# Side-chain chemistry of a minibinder for acyl carrier protein

The target was a bacterial acyl carrier protein, a small acidic protein of the family that carries growing acyl chains during biosynthesis.

Target sequence: MAEIKDKIRSFIVEDFLFGDDQGLEDTTSFLDEGIIDSTGMLELISFLEEQFSIEIADDEMVPENLDSISNVLSFLNRKLGSD

The site was largely helical. On the target, Leu31, Met41, Leu42, Ile45, Met61 and Pro63 provided nonpolar surface beside Ser38 and Thr39, with the acidic Asp15, Glu43, Glu49, Glu50 and Asp58 around them and Phe18 in a loop. The 94-residue binder approached mainly through helices 1 and 4.

Starting binder sequence: MKKLSKKEKKEEQKRERQKRVLKYLLKKAKKEGVKSEEELAIVAAGIVVAFVVIDSKDKEYRKKILSGLAEELKKKGLPKLGRRIELLLYYKDR

Co-folded model of the target and the binder:
């Protein structure tokens, strides 16, 4: 999980924060803080599918799964640890 | 040496993101069965239109055009791509 968290954090920092990770905590809301817009959410989904070899279902593309590093980690743990 | 303003950095990042998302969506179209270069070019044009329309200040215009595009993609046998277009609206209006 620490390796997965590092990949997610690096992606957010490089692709959305210009390499500047000040103020990015695990619970920071991507949408509320304006870090990720609608096309950015598609890019995040693309990143997750490719990096972790998963397919994210339409009903899984919700902020409860995607709106913070913690949300993404919890989602990936369920997705990768599920039958 | 040019120092990009905050606005210029955001616009460059947006353009690069659109390129990456376009590539991802075209990959999805190919997996859903789009094989001809002509059809792929039409799909790409539709996606570029979606990127322009999502930035419109007219909320009803955004909804009308993008919902119509998503519906057409689903009718053409591209339901996953169509749902990605709907996702743009969902997160835009959250």
């Amino acid at each position: 999980m620490a390796e997965i968290k590092d990949k997610i954090r690096s992606f957010i920092v490089e692709d959305f924060l210009f390499g500047d990770d000040q103020g990015l905590e695990d619970t920071t809301s991507f949408l509320d803080e304006g870090i990720i817009d609608s096309t950015g959410m598609l890019e995040l989904i693309s990143f997750l599918e490719e990096q972790f070899s998963i397919e994210i279902a339409d009903d899984e593309m919700v902020p409860e799964n995607l709106d913070s590093i913690s949300n993404v980690l919890s989602f990936l743990n369920r997705k990768l640890g599920s039958d | 040496m040019k120092k990009l303003s905050k606005k210029e950095k955001k616009e460059e990042q947006k353009r690069e993101r659109q390129k990456r998302v376009l590539k991802y969506l075209l990959k999805k179209a190919k997996k859903e069965g789009v094989k001809s270069e002509e059809e792929l070019a039409i799909v790409a044009a539709g996606i570029v239109v979606a990127f322009v329309v999502i930035d419109s200040k007219d909320k009803e215009y955004r909804k009308k055009i993008l919902s119509g595009l998503a519906e057409e993609l689903k009718k053409k046998g591209l339901p996953k791509l169509g749902r990605r277009i709907e996702l743009l609206l969902y997160y835009k209006d959250r």

All structures and outcomes below were computed predictions, not laboratory measurements. Each design mutated the working design, meaning the best binder so far, and was compared with it.

## 1. Arg20→Gln/Lys28→Arg/Leu87→Tyr

With Arg20→Gln/Lys28→Arg/Leu87→Tyr, predicted affinity for the target worsened. In helix 1, Gln20 gave up arginine's salt bridge to target Glu43, while Arg28 preserved the bridge to target Glu49. In helix 4, Tyr87 added target Met41 and Ile45 to leucine's contacts with Leu42 and Met61. The lost charge pair or the bulkier ring may have been responsible, and the starting binder was retained.

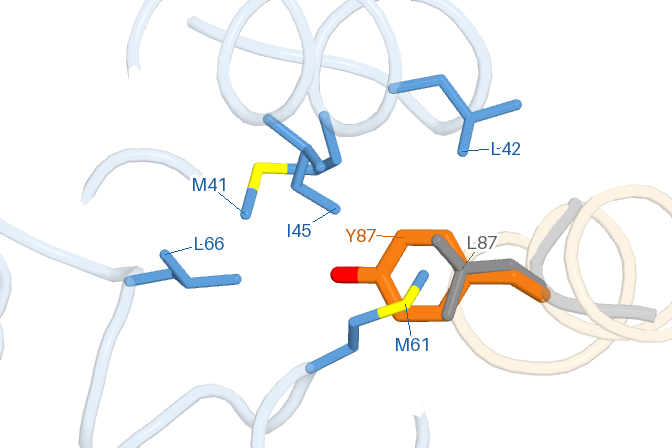
Leu87→Tyr beside target Met41, Leu42, Ile45 and Met61, with the old side chain gray, the new one orange and target residues blue. Each close-up shows one of several predicted models, with close polar atoms joined by dashes; the discussion ignores those that don't recur across predictions.

## 2. Arg83→His

Provided Arg83→His was present, the binder's hold was predicted to tighten. This helix 4 arginine had both rested against target Asp58 and formed a salt bridge with it; histidine kept only the packing. A compact ring may have suited the spot better than a long, flexible cation, although the contacts did not explain the gain. This became the working design.

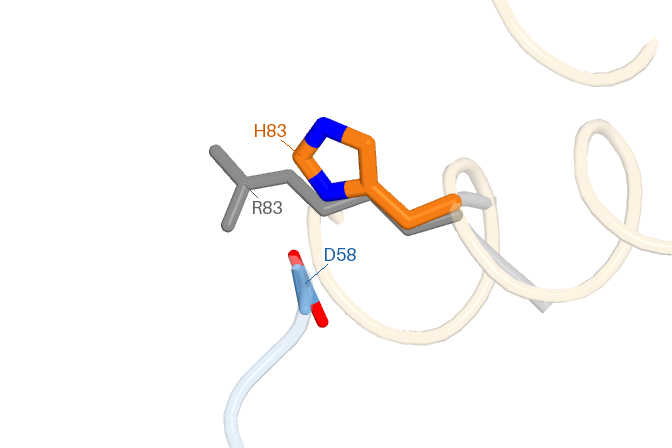
Arg83→His beside target Asp58.

## 3. Lys28→Glu/Ile47→Val/His83→Arg

Following Lys28→Glu/Ile47→Val/His83→Arg, the binder was predicted to bind less tightly. Glu28 replaced a salt bridge to target Glu49 with a like charge, and binder Arg84 also lost its bridge to that residue. Position 47, in helix 2, had no persistent target contact either way. Arg83 regained its bridge to target Asp58 but undid the preceding improvement, so repulsion and reversion were both plausible causes.

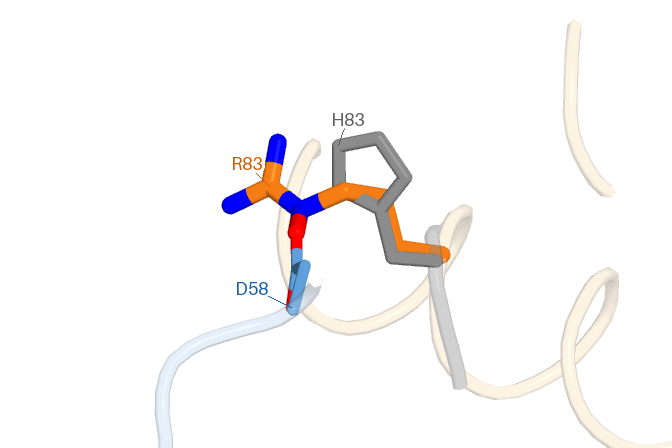
His83→Arg beside target Asp58.

## 4. Arg84→Tyr/Tyr90→Leu/Lys92→Thr

Against the target, the Arg84→Tyr/Tyr90→Leu/Lys92→Thr form performed worse in the prediction than the working design. All three lay in helix 4. Tyr84 still touched target Met61 but lost Leu42 and the salt bridges to Glu49 and Asp58, while Leu90 no longer reached target Pro63. New links from Thr92 to target Ser38 and from binder Arg94 to target Asp67 apparently did not compensate.

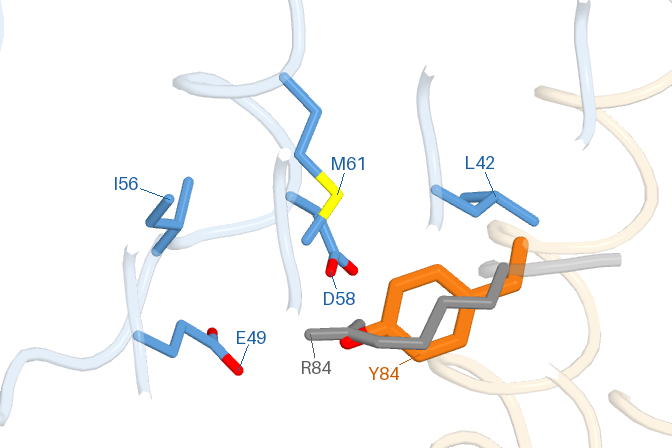
Arg84→Tyr among target Leu42, Glu49, Asp58 and Met61.

## 5. Leu88→Asn

For the Leu88→Asn variant, binding was expected to decrease. The helix 4 leucine had lain against target Ser38 and Leu42. Asparagine still touched Leu42 and formed hydrogen bonds to target Ser38 and Thr39. An amide must shed water to enter an interface, and these bonds probably failed to repay that cost and the loss of nonpolar surface.

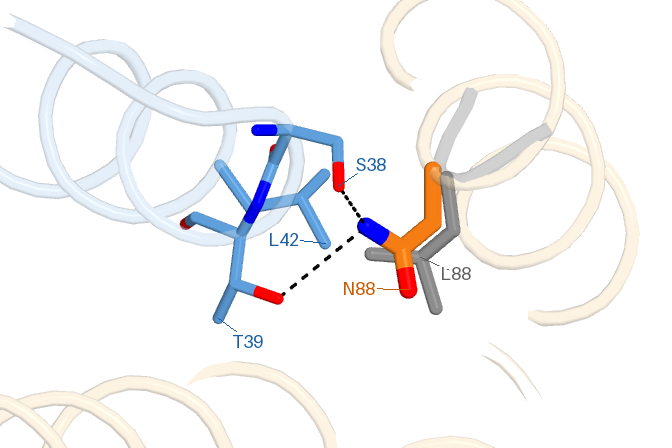
Leu88→Asn beside target Ser38, Thr39 and Leu42.

## 6. Lys6→Leu/Phe51→Leu/Arg94→Met

Relative to the working design, Lys6→Leu/Phe51→Leu/Arg94→Met was predicted to bind better. Position 6, in helix 1, made no lasting target contact, and position 51, in helix 2, only grazed target Thr39 before and after. At the C-terminus, Met94 settled on target Pro63, whereas arginine had rested on Leu31; binder Arg84 meanwhile left target Met61. Methionine against proline was a plausible nonpolar match, but no mutation could be credited alone. All three were carried forward.

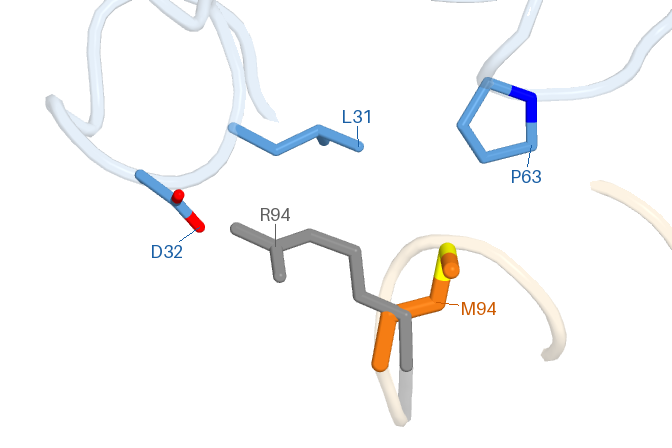
Arg94→Met near target Leu31, Asp32 and Pro63.

## 7. Glu60→Lys

With Glu60→Lys, predicted affinity was maintained. This helix 3 position did not engage the target with either charge, which probably explained the indifference. A hydrogen bond from the backbone of binder Leu88 to target Ser38 disappeared without evident cost. The mutation was not retained.

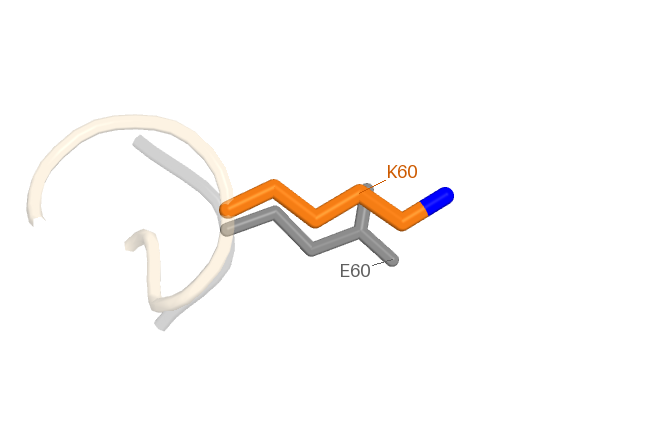
Glu60→Lys, with no target residue near enough to be drawn.

## 8. Tyr24→Phe/Tyr91→Phe/Met94→Arg

When Tyr24→Phe/Tyr91→Phe/Met94→Arg was present, the binder's hold was predicted to loosen greatly. In helix 1, Phe24 stayed on target Ser46 but lost both packing and hydrogen bonding to Glu49. In helix 4, Phe91 lost target Leu31 and the hydrogen bond to the Met61 backbone. Arg94 exchanged target Pro63 for Leu31 and a salt bridge to Asp32, and binder Arg84 left target Leu42. The tyrosine hydroxyls may have fixed their rings in place, though their effect was not isolated.

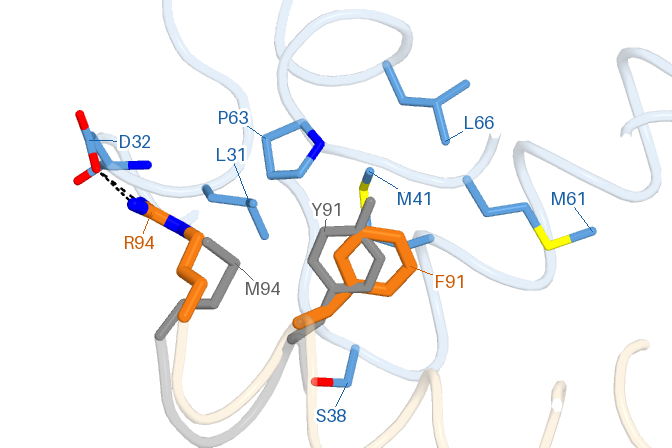
Tyr91→Phe and Met94→Arg near target Leu31, Asp32, Met61 and Pro63.

## 9. Arg20→Val/Val21→Ala/Leu25→Arg

Following Arg20→Val/Val21→Ala/Leu25→Arg, the binder was predicted to bind far less tightly. No reliable placement emerged, so only the former helix 1 contacts could be read. Arg20 had paired with target Glu43, Val21 had nestled against target Thr39, Leu42 and Glu43, and Leu25 had brushed Leu42. Removing a salt bridge, shrinking a packed side chain and putting charge near a leucine could each have contributed.

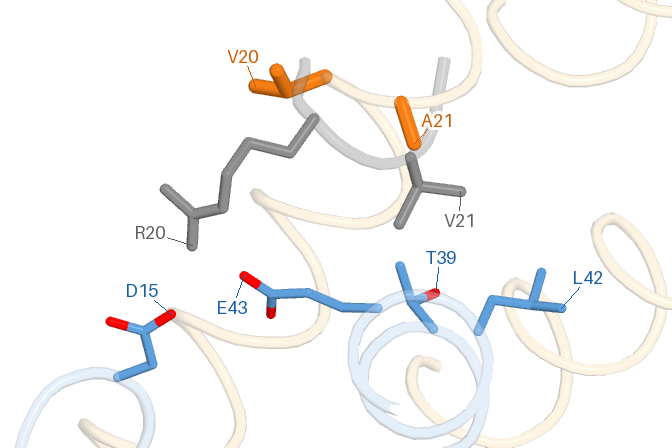
Val21→Ala and Arg20→Val laid onto the working design's pose, near target Thr39, Leu42 and Glu43.

## 10. Asp93→Asn

Against the target, the Asp93→Asn form was modelled as on a par with the working design. Neither residue at the end of helix 4 held a target contact, so removing the charge probably mattered little. The backbone bond from binder Leu88 to target Ser38 again lapsed, and the working design stood.

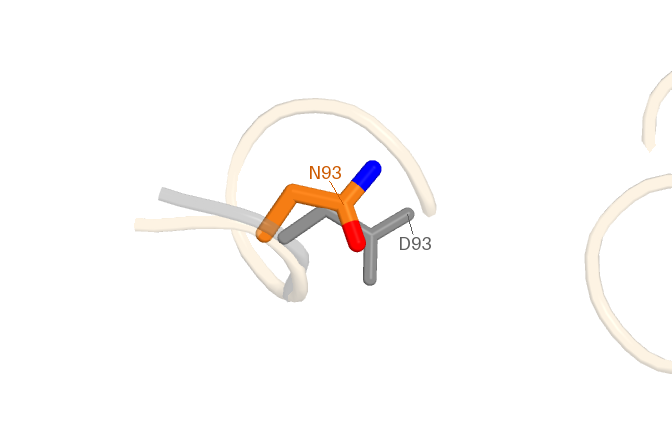
Asp93→Asn, with no target residue close enough to show.

## 11. Arg17→Gln/Tyr24→Trp/Arg84→Met

For the Arg17→Gln/Tyr24→Trp/Arg84→Met variant, binding was expected to stay level. In helix 1, Gln17 lost target Asp15 and Phe16 and replaced the Glu43 salt bridge with a hydrogen bond. Trp24 kept a hydrogen bond to target Glu49 and also reached Ile45. Met84 traded target Leu42, Glu49 and Asp58 for Met61. Binder Lys14 gained a salt bridge to target Asp37, although binder Asp55 also approached that acid. Gains may have offset losses, and neither arginine appeared indispensable. The mutations were not adopted.

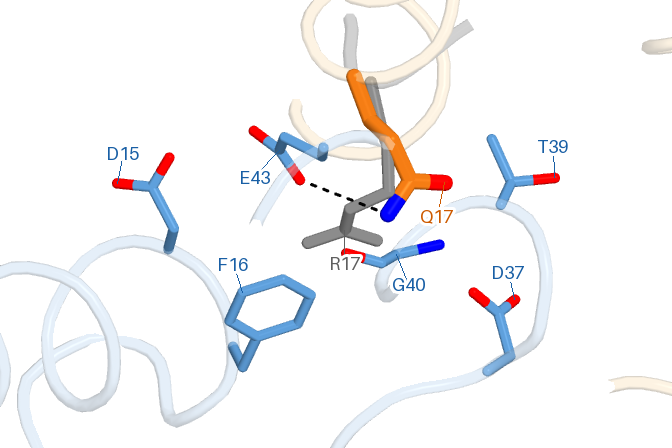
Arg17→Gln near target Asp15, Phe16, Thr39 and Glu43.

## 12. Asp55→Glu

Relative to the working design, Asp55→Glu was predicted to bind about the same. The longer side chain in helix 2 brought its negative charge near target Asp37, where aspartate had made no regular contact. Binder His83 gained a hydrogen bond to the target Asp58 backbone, while binder Leu88 lost its bond to target Ser38. Any repulsion seemed mild or offset, and Asp55 was kept.

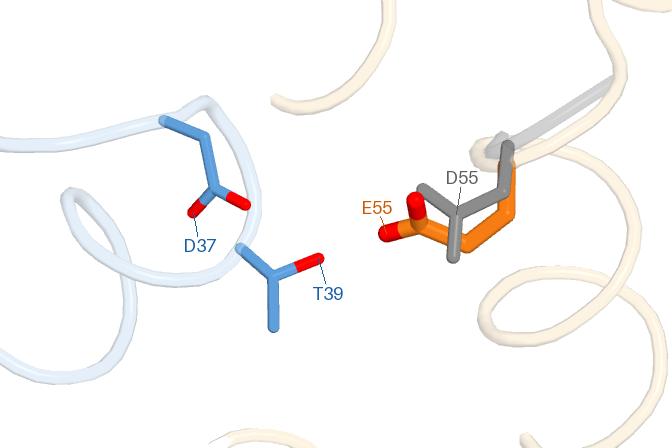
Binder Asp55→Glu near target Asp37 and Thr39.

## 13. Lys92→Tyr

With Lys92→Tyr, predicted affinity worsened. Both side chains at this helix 4 position merely skimmed target Ser38, so the aromatic ring brought no new packing. The contacts did not account for the decline.

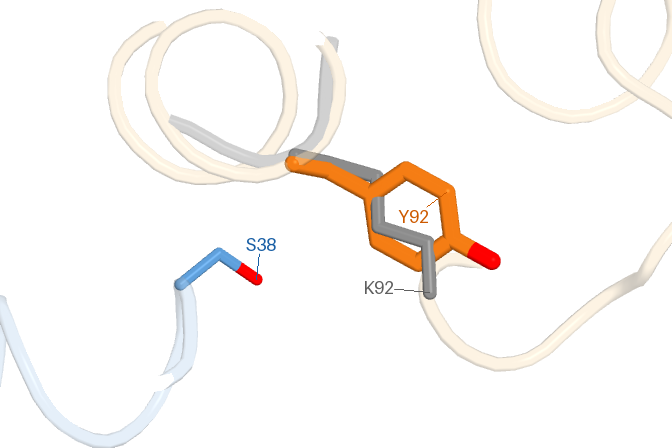
Lys92→Tyr beside target Ser38.

## 14. Val21→Leu/Leu25→Asp/Lys27→Ile

Provided Val21→Leu/Leu25→Asp/Lys27→Ile was present, the hold was predicted to loosen. In helix 1, Leu21 kept valine's partners, while Asp25 and Ile27 lost light contacts with target Leu42 and Glu50, respectively. Binder Arg84 lost its bridges to target Glu49 and Asp58, although binder Lys80 picked up the latter. Aspartate, a poor helix former, may have been ill suited to this acidic and nonpolar surface, or the larger Leu21 may have shifted the fit.

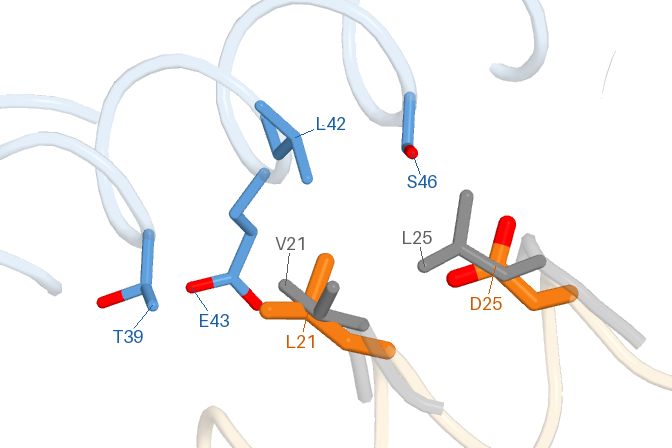
Val21→Leu and Leu25→Asp near target Thr39, Leu42, Glu43 and Ser46.

## 15. Glu12→Val/His83→Phe/Lys92→Ala

Following Glu12→Val/His83→Phe/Lys92→Ala, the binder was predicted to bind as tightly as the working design, which was retained. Position 12, in helix 1, stayed clear of the target, and Ala92 grazed target Ser38 as lysine had. Phe83 lay on target Asp58 and also reached Met61, while binder Arg84 lost its bridge to target Glu49. The result again suggested that a ring could serve at position 83 without a salt bridge.

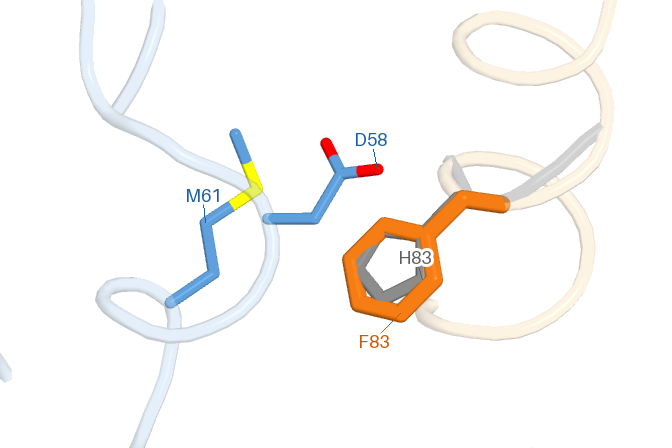
His83→Phe beside target Asp58 and Met61.

## 16. Val21→Phe/His83→Lys/Tyr91→Met

Against the target, the Val21→Phe/His83→Lys/Tyr91→Met form performed far worse in the prediction, and its position on the target was uncertain. Phe21 may have crowded the space valine occupied against target Thr39, Leu42 and Glu43. Lys83 returned a long cation to the position facing target Asp58. Met91 lacked the ring that had spanned target Leu31, Ser38, Met41 and Pro63, and the hydroxyl that could bond to the Met61 backbone. These effects could not be separated.

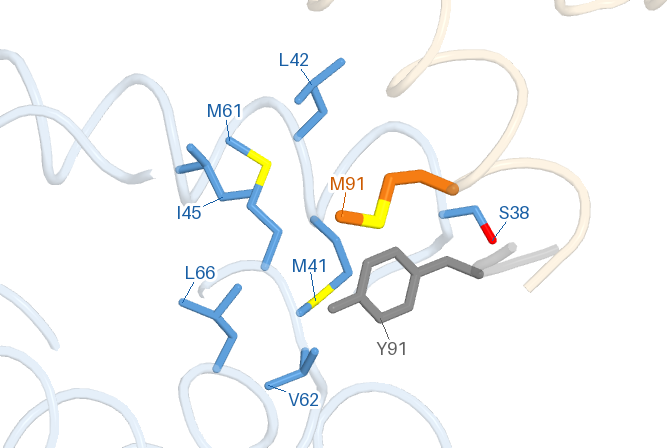
Tyr91→Met among target Ser38, Met41, Leu42 and Met61.

## What the predictions favored

The best binder was design 6, which differed from the start by Lys6→Leu/Phe51→Leu/Arg83→His/Arg94→Met. It was predicted to bind far better than the starting binder, with a confidently modelled interface.

Final binder sequence: MKKLSLKEKKEEQKRERQKRVLKYLLKKAKKEGVKSEEELAIVAAGIVVALVVIDSKDKEYRKKILSGLAEELKKKGLPKLGHRIELLLYYKDM

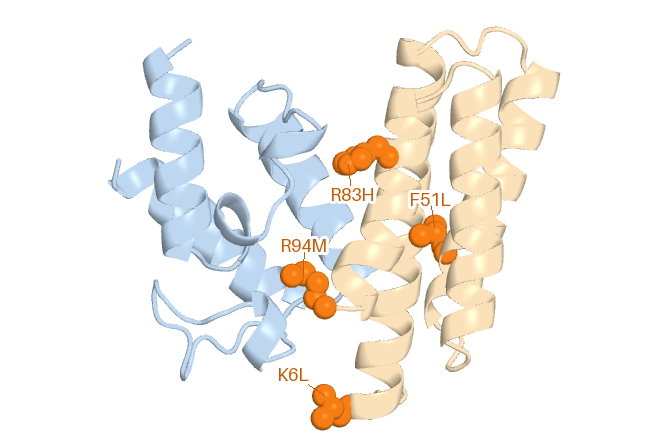
The final complex, with the target pale blue, the binder pale orange and side chains that differ from the start as orange spheres.

The predictions favored a nonpolar center, with binder Val21, Leu87 and Leu88 around target Leu42, and binder Tyr90, Tyr91 and Met94 over target Pro63. Binder positions 24 and 91 appeared to want aromatic side chains able to donate a hydrogen bond, to target Glu49 and the Met61 backbone respectively. At the edge, binder Lys9, Lys10 and Gln13 covered target Phe18, though they were never varied.

Binder Arg17, Arg20, Lys28 and Arg84 complemented the target's acids, but salt bridges were not uniformly valuable. Positions 17 and 84 tolerated neutral residues in one combination, and histidine was preferred to arginine at 83.

Single mutations argued against asparagine at binder position 88 and tyrosine at 92. Less directly, combined mutations argued against resizing Val21, removing Arg20, charging position 25, placing an acid at 28, or losing the hydrogen-bonding rings at 24 and 91.